# Side-chain variants of a minibinder against a C-type cytochrome

The target is a C-type cytochrome from Rhodocyclales.

Target sequence: MPLTATKRLRRLLATLALATGPALANEVADPNVVVDTSALAPLTASTPAGNPYRGQARAIEIGRNAFNQACARCHGVDAVNKGQVGPDLLRMDRACSRIADPSIRELCVLDNDDFFLKSVQDGKIRVGVVHMPAWKEVLSPAAIWTIRSFLESRRP

Starting binder sequence: SARELFEKLDPFSQLVVEFMVRYGYVEPDSEDAKFVLAELEEMPDPELYSPTEVIEDFLDALIARRQ

Here is the predicted structure of the unmutated complex.
Amino acid sequence: MPLTATKRLRRLLATLALATGPALANEVADPNVVVDTSALAPLTASTPAGNPYRGQARAIEIGRNAFNQACARCHGVDAVNKGQVGPDLLRMDRACSRIADPSIRELCVLDNDDFFLKSVQDGKIRVGVVHMPAWKEVLSPAAIWTIRSFLESRRP
Amino acid sequence: SARELFEKLDPFSQLVVEFMVRYGYVEPDSEDAKFVLAELEEMPDPELYSPTEVIEDFLDALIARRQ
């Protein structure tokens, strides 16, 4: 049965229309993500540098839910990396754990805390290519610290 | 010189080197410092990673060099 040129053109146009779907998941932070940190101590101007929620069970619970809402599409559910688009976030702290001097190890953790906050807020955008979207319009600093606390709890 | 190599690097790679020195993994102006500086200059898009992830990747190479 011969196909007419008009049937081929309709199939091609329908295919092209489907190919113009929504933006790629890693280009835009999901504005519908909501993280409620009201159960945690609020951040103030006097809050010390670093993660203020480190080791807090409540923050870890909030952070797990936040991570799976915001981060898991690219980094894996519960930060379990299965070859998704984003890197294995459980690797972040390994270099710090090799440091024998506890005061230097603490500085390493604080450097990681600062880098993590800035990376999540600003994203990873190079030469117009979005490798990770900026989250500062969606995730508060408190929410980002709950995610950091969750990731720290996952470390083997 | 290690200083000349360092000044050529982008700000992220400079941060990686500063952290490695701060943590005691590399001595300033050492042959290990020159090795890391040269490798960072050749590394494509290092800023896509965390500084400590990049450091982790170099630690095995540094251990192997010293043996």

All structures and outcomes here are computed rather than measured, with each effect derived by comparing predicted interfaces.

## 1. R22A/E47Q

If R22A/E47Q is made in the starting design, the binder is predicted to bind the target less well. In the parent, binder Arg22 on helix 2 forms a salt bridge with target Asp111, and the binder's loop residue Glu47 forms another with target Arg126. The edits remove both charges, and the variant cannot be placed reliably on the target. Lost charge pairing is a plausible cause, although neither edit can be blamed individually.

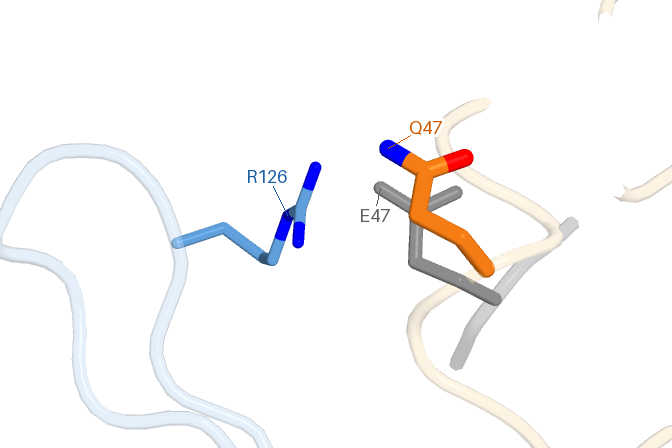
Close-up of E47Q, with the old side chain in gray, the new one in orange and target Arg126 in blue. Each close-up shows one of several predicted models, with close polar atoms joined by dashes; only those that persist from model to model count as bonds in the text.

## 2. E53M

E53M merits a look because it greatly improves predicted binding. Binder Glu53, on helix 4, forms a salt bridge with target Arg91. Methionine instead lies against target Leu89, Arg91 and Met92, with a backbone hydrogen bond to Arg91. Nearby, binder Glu56 switches its salt bridge from target Arg98 to Arg91, and binder Tyr49 meets target Pro87.

A flexible nonpolar side chain probably suits this site because it covers hydrophobic surface while neighbouring acids satisfy the arginine. E53M is carried forward as the new parent.

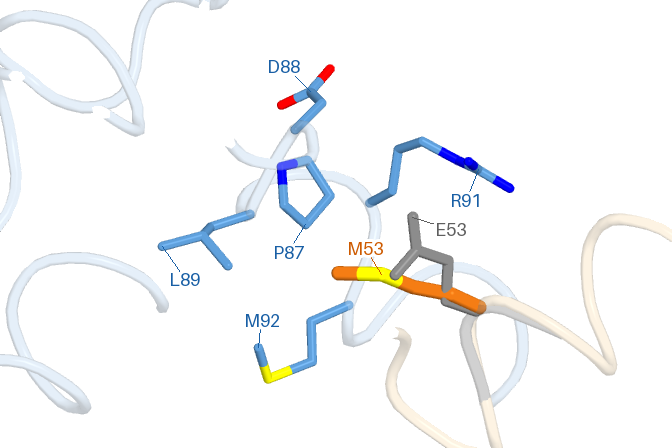
E53M beside target Leu89, Arg91 and Met92, with the old binder laid onto the new pose.

## 3. M43W

The predicted affinity of the M43W variant, set against the parent, comes out about even. Neither methionine nor tryptophan makes a lasting target contact from this binder loop position, so the larger ring appears to add no useful surface. The pose shifts and binder Asp45 loses its salt bridge with target Arg126, at no evident net cost. Met43 is retained.

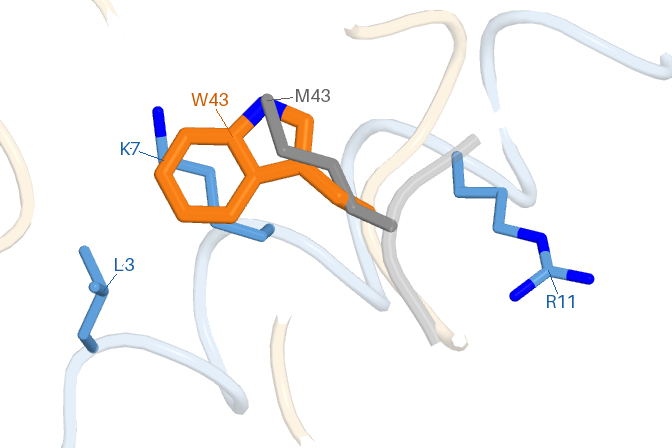
M43W shown with target Leu3, Lys7 and Arg11.

## 4. T52Y

T52Y leaves the binder's modelled hold on the target looser than the parent's. Binder Thr52, on helix 4, hydrogen-bonds to target Asn112 and to the backbone of target Met92. Tyrosine reaches target Cys96, Cys108 and Asp111 and bonds to the Asn112 backbone, but gives up the bond to Met92.

Its binder neighbours are also disturbed: Ser50 leaves target Phe115, Met53 loses its backbone bond to target Arg91, and Glu56 returns to target Arg98. The added ring contacts apparently do not repay the loss of threonine's close fit, and the edit is set aside.

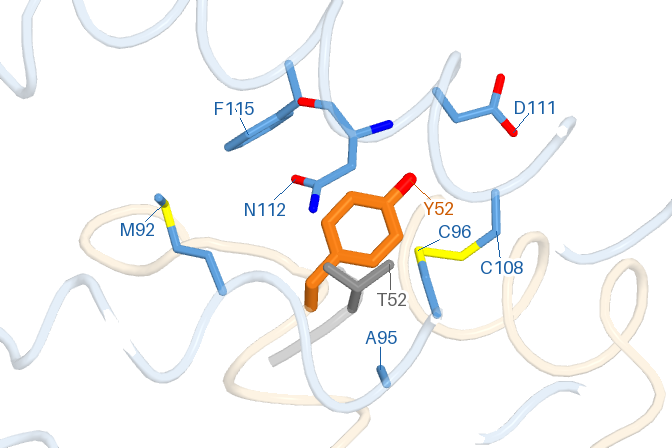
T52Y among target Met92, Cys96, Cys108, Asp111 and Asn112.

## 5. R22K

The complex between the target and the R22K variant is predicted to be tighter than that of the parent. Lysine at this helix 2 position preserves the salt bridge with target Asp111 and also rests against target Leu107. The benefit may come from a slimmer side chain that keeps the positive charge while laying its methylene groups on nonpolar surface. R22K joins E53M in the parent.

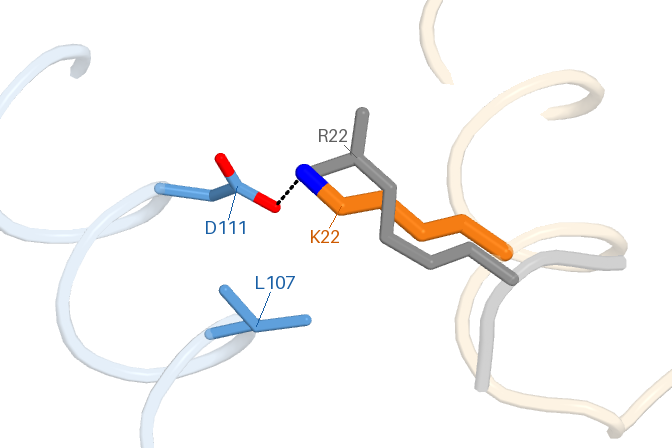
R22K beside target Leu107 and Asp111.

## 6. Y23R/Y25A

Given Y23R/Y25A, predicted binding drops sharply. Binder Tyr23, on helix 2, sits against target Ile99, Ile104 and Cys108 and hydrogen-bonds to Asp111. In the following loop, binder Tyr25 also touches target Ile99 and bonds to the backbone of target Ala95.

With both rings gone, no dependable arrangement of the complex emerges. Arginine probably suits the hydrophobic patch poorly, and alanine may be too small to cover it, but their effects are not separated. The parent stands.

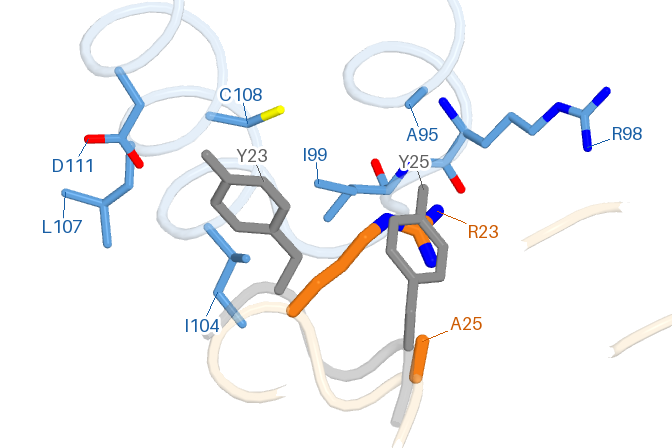
Y23R/Y25A laid onto the parent's pose, near target Ala95, Ile99, Ile104, Cys108 and Asp111.

## 7. P51L

If P51L is made, the binder is expected to bind far worse. Binder Pro51 lies at the start of helix 4, against target Phe115, whereas the leucine variant has no well-defined position on the target. Since leucine is also nonpolar, hydrophobicity alone seems insufficient. Proline may supply both a compact contact and a backbone restraint that positions the following residues. It stays in the parent.

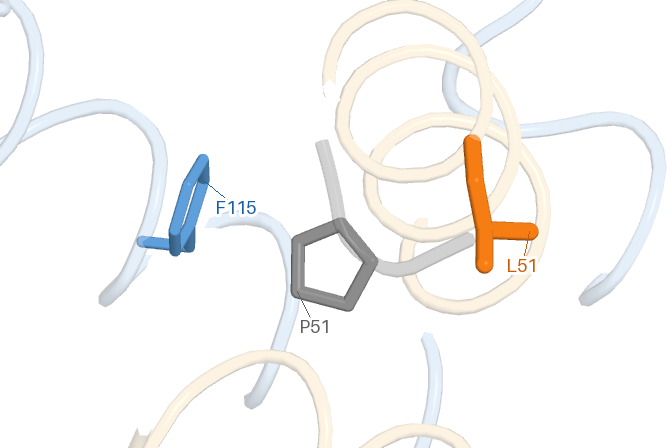
P51L laid onto the parent's pose, next to target Phe115.

## 8. P51K

P51K is informative because it severely impairs predicted binding. A long, charged side chain replaces the proline ring that meets target Phe115, and the placement of the binder is again uncertain. Charge could be unwelcome here, but the similar result with leucine points more toward the loss of proline's shape and rigidity. The edit is not kept.

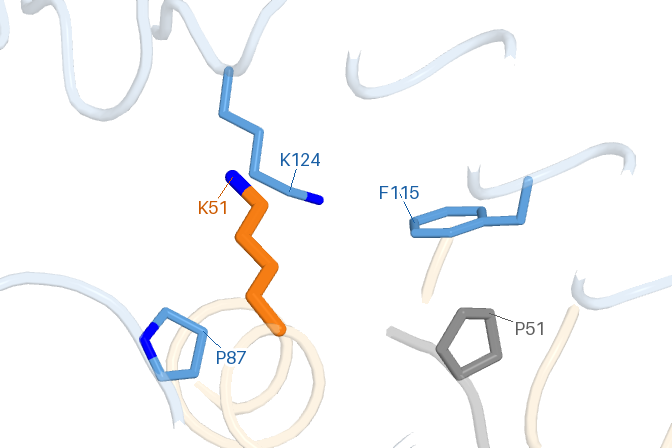
P51K laid onto the parent's pose, with target Pro87, Phe115 and Lys124.

## 9. K22L/M53L

The computed affinity of the K22L/M53L variant comes out far behind that of the parent. Leucine at binder position 22 cannot form lysine's salt bridge with target Asp111. At position 53, its branched side chain may fit target Leu89, Arg91 and Met92 less readily than methionine does. The modelled complex is too uncertain to show new contacts, and either edit or both could be responsible. Neither is adopted.

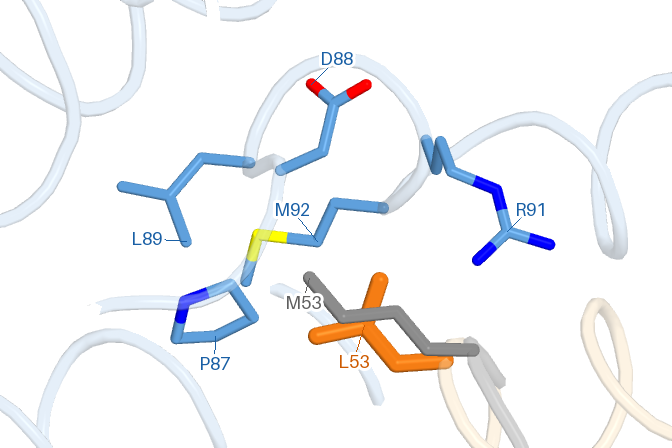
M53L beside target Leu89, Arg91 and Met92.

## 10. D45P

D45P leaves the predicted hold on the target much as it was. Binder Asp45 forms a salt bridge from its loop to target Arg126, while proline has no persistent partner. Binder Leu48, meanwhile, gains contact with target Pro87 and Lys124. Either the bridge contributes little or the new packing offsets its loss. The parent keeps Asp45.

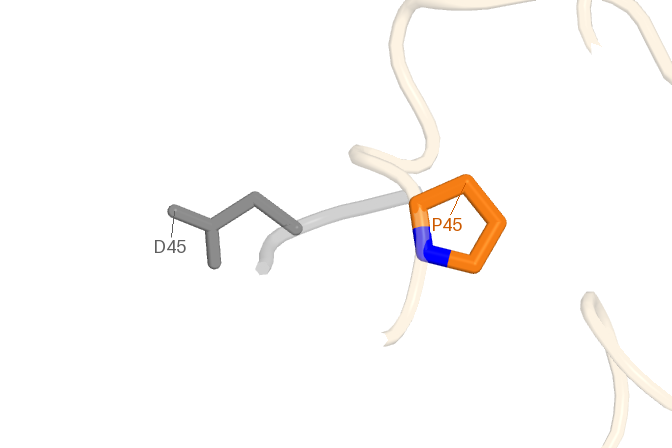
D45P with the old binder laid onto the new pose and no target residue near enough to draw.

## 11. Y23E/I55K

The Y23E/I55K variant is predicted to form a much weaker complex than the parent. Glutamate removes the binder ring that covers target Ile99, Ile104 and Cys108, and would bring a negative charge near target Asp111. Lysine adds a charge at a helix 4 position that touches target Ala95 in the starting design.

No trustworthy binding geometry is found. Charges on these nonpolar surfaces are a likely problem, though the share of each edit is unknown, and both are discarded.

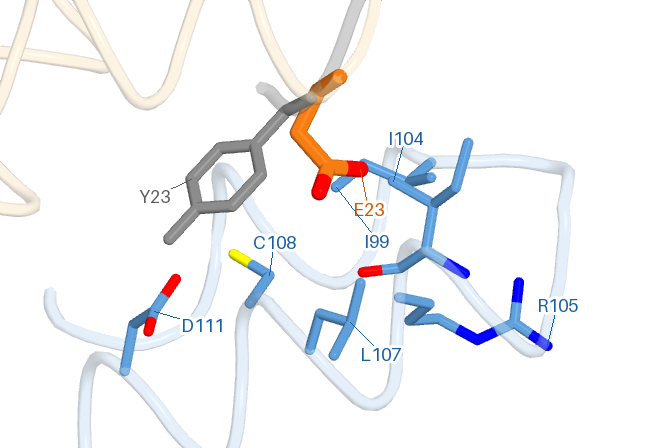
Y23E laid onto the parent's pose, among target Ile99, Ile104, Cys108 and Asp111.

## 12. E47L

With E47L, modelled binding stays about level. Binder Glu47 makes a backbone hydrogen bond to target Lys124, and both lies against and pairs with target Arg126. Leucine loses the polar interactions but keeps contact with Arg126 and reaches target His131. Nonpolar packing thus seems able to stand in for charge pairing in this loop, without any advantage. Glu47 remains.

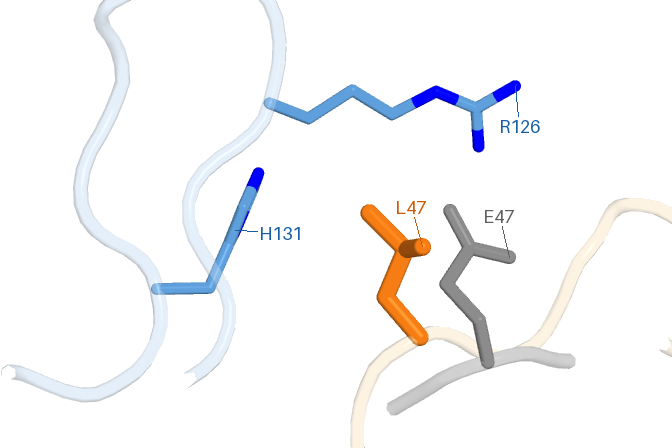
E47L beside target Arg126 and His131.

## 13. F19N/Y25F

If F19N/Y25F is made, the binder is predicted to bind better. On helix 2, binder Phe19 lies against target Asp111, which asparagine only grazes. At binder position 25, phenylalanine gives up the hydrogen bond to the backbone of target Ala95, keeps target Ile99 and adds packing against target Arg98. Binder Leu59 loses contact with Ala95.

Withdrawing a nonpolar ring from a carboxylate may help, as may the new contact along the arginine, but the gain cannot be assigned to either edit. Both are carried forward, making the parent F19N/R22K/Y25F/E53M.

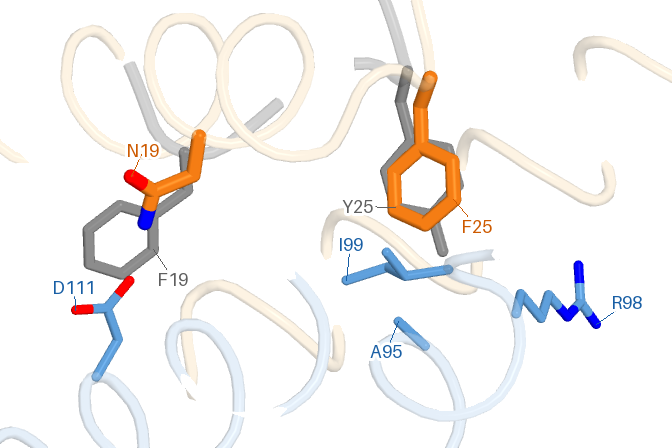
F19N/Y25F with target Ala95, Arg98, Ile99 and Asp111.

## 14. M43A/T52S

M43A/T52S deserves attention because it weakens predicted binding. Binder position 43 has no stable target contact before or after the edit. At position 52, serine only brushes target Met92, Ala95 and Asn112, without threonine's hydrogen bonds. Binder Ser50 also leaves target Met92, and binder Glu56 loses a salt bridge with target Arg94.

Threonine's methyl group may help to orient its hydroxyl. The contacts make T52S the likelier cause, although it is not tested alone. The parent is unchanged.

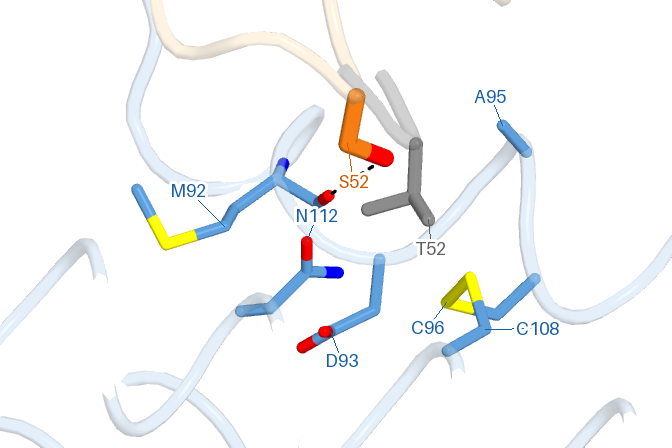
T52S near target Met92, Ala95 and Asn112.

## 15. E47F/E56D

Set against the parent, the expected affinity of the E47F/E56D variant comes out roughly even. Binder Phe47 trades the salt bridge with target Arg126 for broader packing across Lys124, Arg126 and His131. On helix 4, binder Asp56 keeps glutamate's bridges with target Arg91 and Arg94, and adds a bridge and a backbone hydrogen bond to Arg98.

Binder Glu39, Met43 and Tyr49 also meet Leu9, Leu13 and Leu16, respectively, near the target's N-terminus. The contacts do not explain why these additions bring no gain, and neither edit is kept.

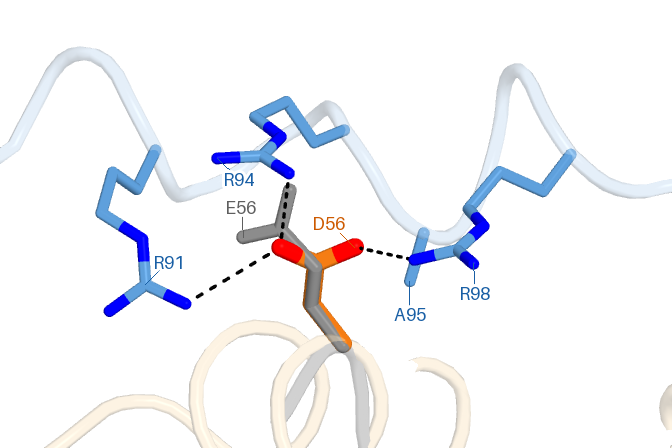
E56D among target Arg91, Arg94 and Arg98, with the old binder laid onto the new pose.

## 16. E47F

E47F alone leaves the computed hold on the target essentially unchanged. The ring spreads over target Lys124, Ile125, Arg126 and His131, while glutamate's salt bridge and backbone hydrogen bond disappear. As with leucine, the exchange may be an even one, or this part of the binder loop may matter little. The parent retains glutamate.

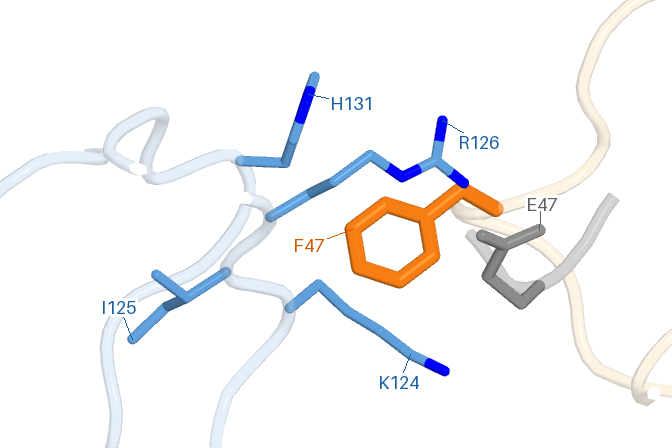
E47F beside target Lys124, Ile125, Arg126 and His131.

## 17. P51Q

The complex with the P51Q variant is modelled as less tight than that of the parent. Where binder Pro51 rests on target Phe115, glutamine makes only glancing contact with target Asp111, Asn112 and Phe115. The penalty is milder than for leucine or lysine, although the parent differs. Nonpolar, charged and neutral polar replacements all fall short, which supports a role for proline's particular geometry. Pro51 is kept.

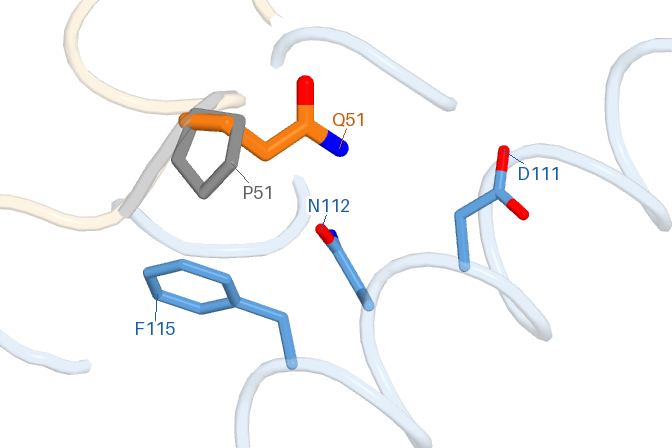
P51Q near target Asp111, Asn112 and Phe115, with the old binder laid onto the new pose.

## 18. E47D

Predicted binding, given E47D, stays close to that of the parent. Aspartate is a methylene group shorter than glutamate, yet it preserves the backbone hydrogen bond to target Lys124 and the salt bridge with target Arg126. Only the packing against Arg126 is lost, which fits the tolerance of this binder position. The edit is not carried forward.

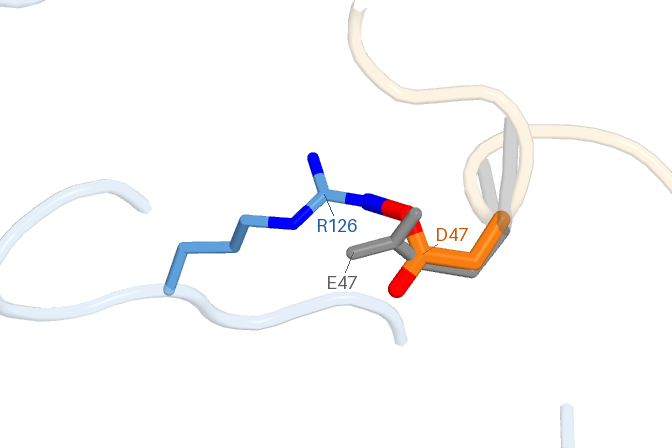
E47D next to target Arg126.

## 19. E56D

If E56D is made alone, the binder is expected to bind about equally well. Binder Asp56 again retains the salt bridges with target Arg91 and Arg94 and gains a bridge and a backbone hydrogen bond to Arg98. Either acid appears to suit this basic cluster, perhaps because further charge pairing yields little once the cost of displacing water is paid. Glu56 stays.

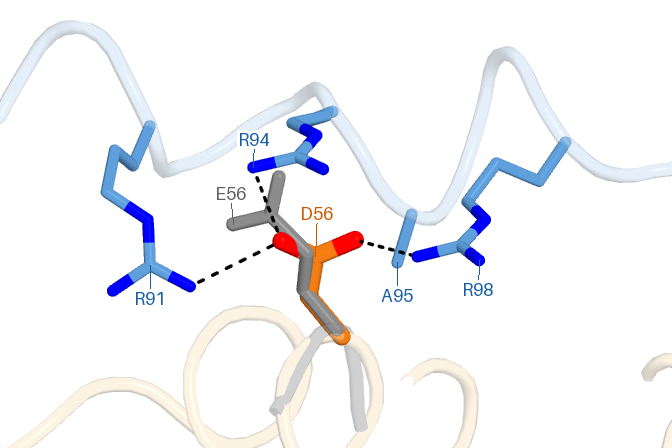
E56D with target Arg91, Arg94, Ala95 and Arg98.

## The resulting design and the target's preferences

The best design overall is F19N/R22K/Y25F/E53M, from variant 13. It is predicted to bind far better than the starting design, and its interface is modelled with confidence.

Final binder sequence: SARELFEKLDPFSQLVVENMVKYGFVEPDSEDAKFVLAELEEMPDPELYSPTMVIEDFLDALIARRQ

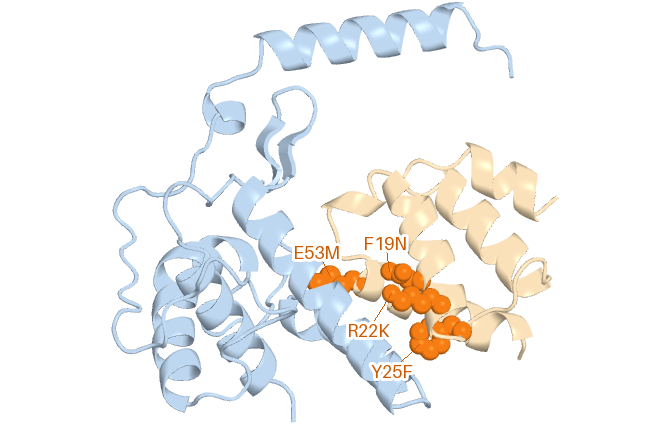
The whole final complex, with the target in pale blue, the binder in pale orange and the side chains changed by F19N/R22K/Y25F/E53M as orange spheres.

The predictions favor a close fit at the start of binder helix 4: proline at position 51 against target Phe115, threonine at 52 bonding to target Met92 and Asn112, and methionine at 53 over target Leu89, Arg91 and Met92. Methionine in place of glutamate gives the largest gain. Further along, acids at binder positions 56, 57 and 60 meet the target's cluster of Arg91, Arg94 and Arg98. Either acid serves at 56, while 57 and 60 are untested.

Around helix 2, the predictions favor lysine at binder position 22 opposite target Asp111. On the evidence of paired edits, they also favor aromatic rings at 23 and 25 over the patch around target Ile99, with binder Asn19 accompanying Phe25. Binder loop positions 43, 45 and 47 tolerate the single edits tried but offer no gain.

The changes to avoid, as modelled, are replacing binder Pro51, enlarging or probably shrinking Thr52, and putting charges against the target's nonpolar surfaces. Additional contacts alone are a poor guide, since predicted affinity here seems to depend more on matching the shape and chemistry of each side chain to its site.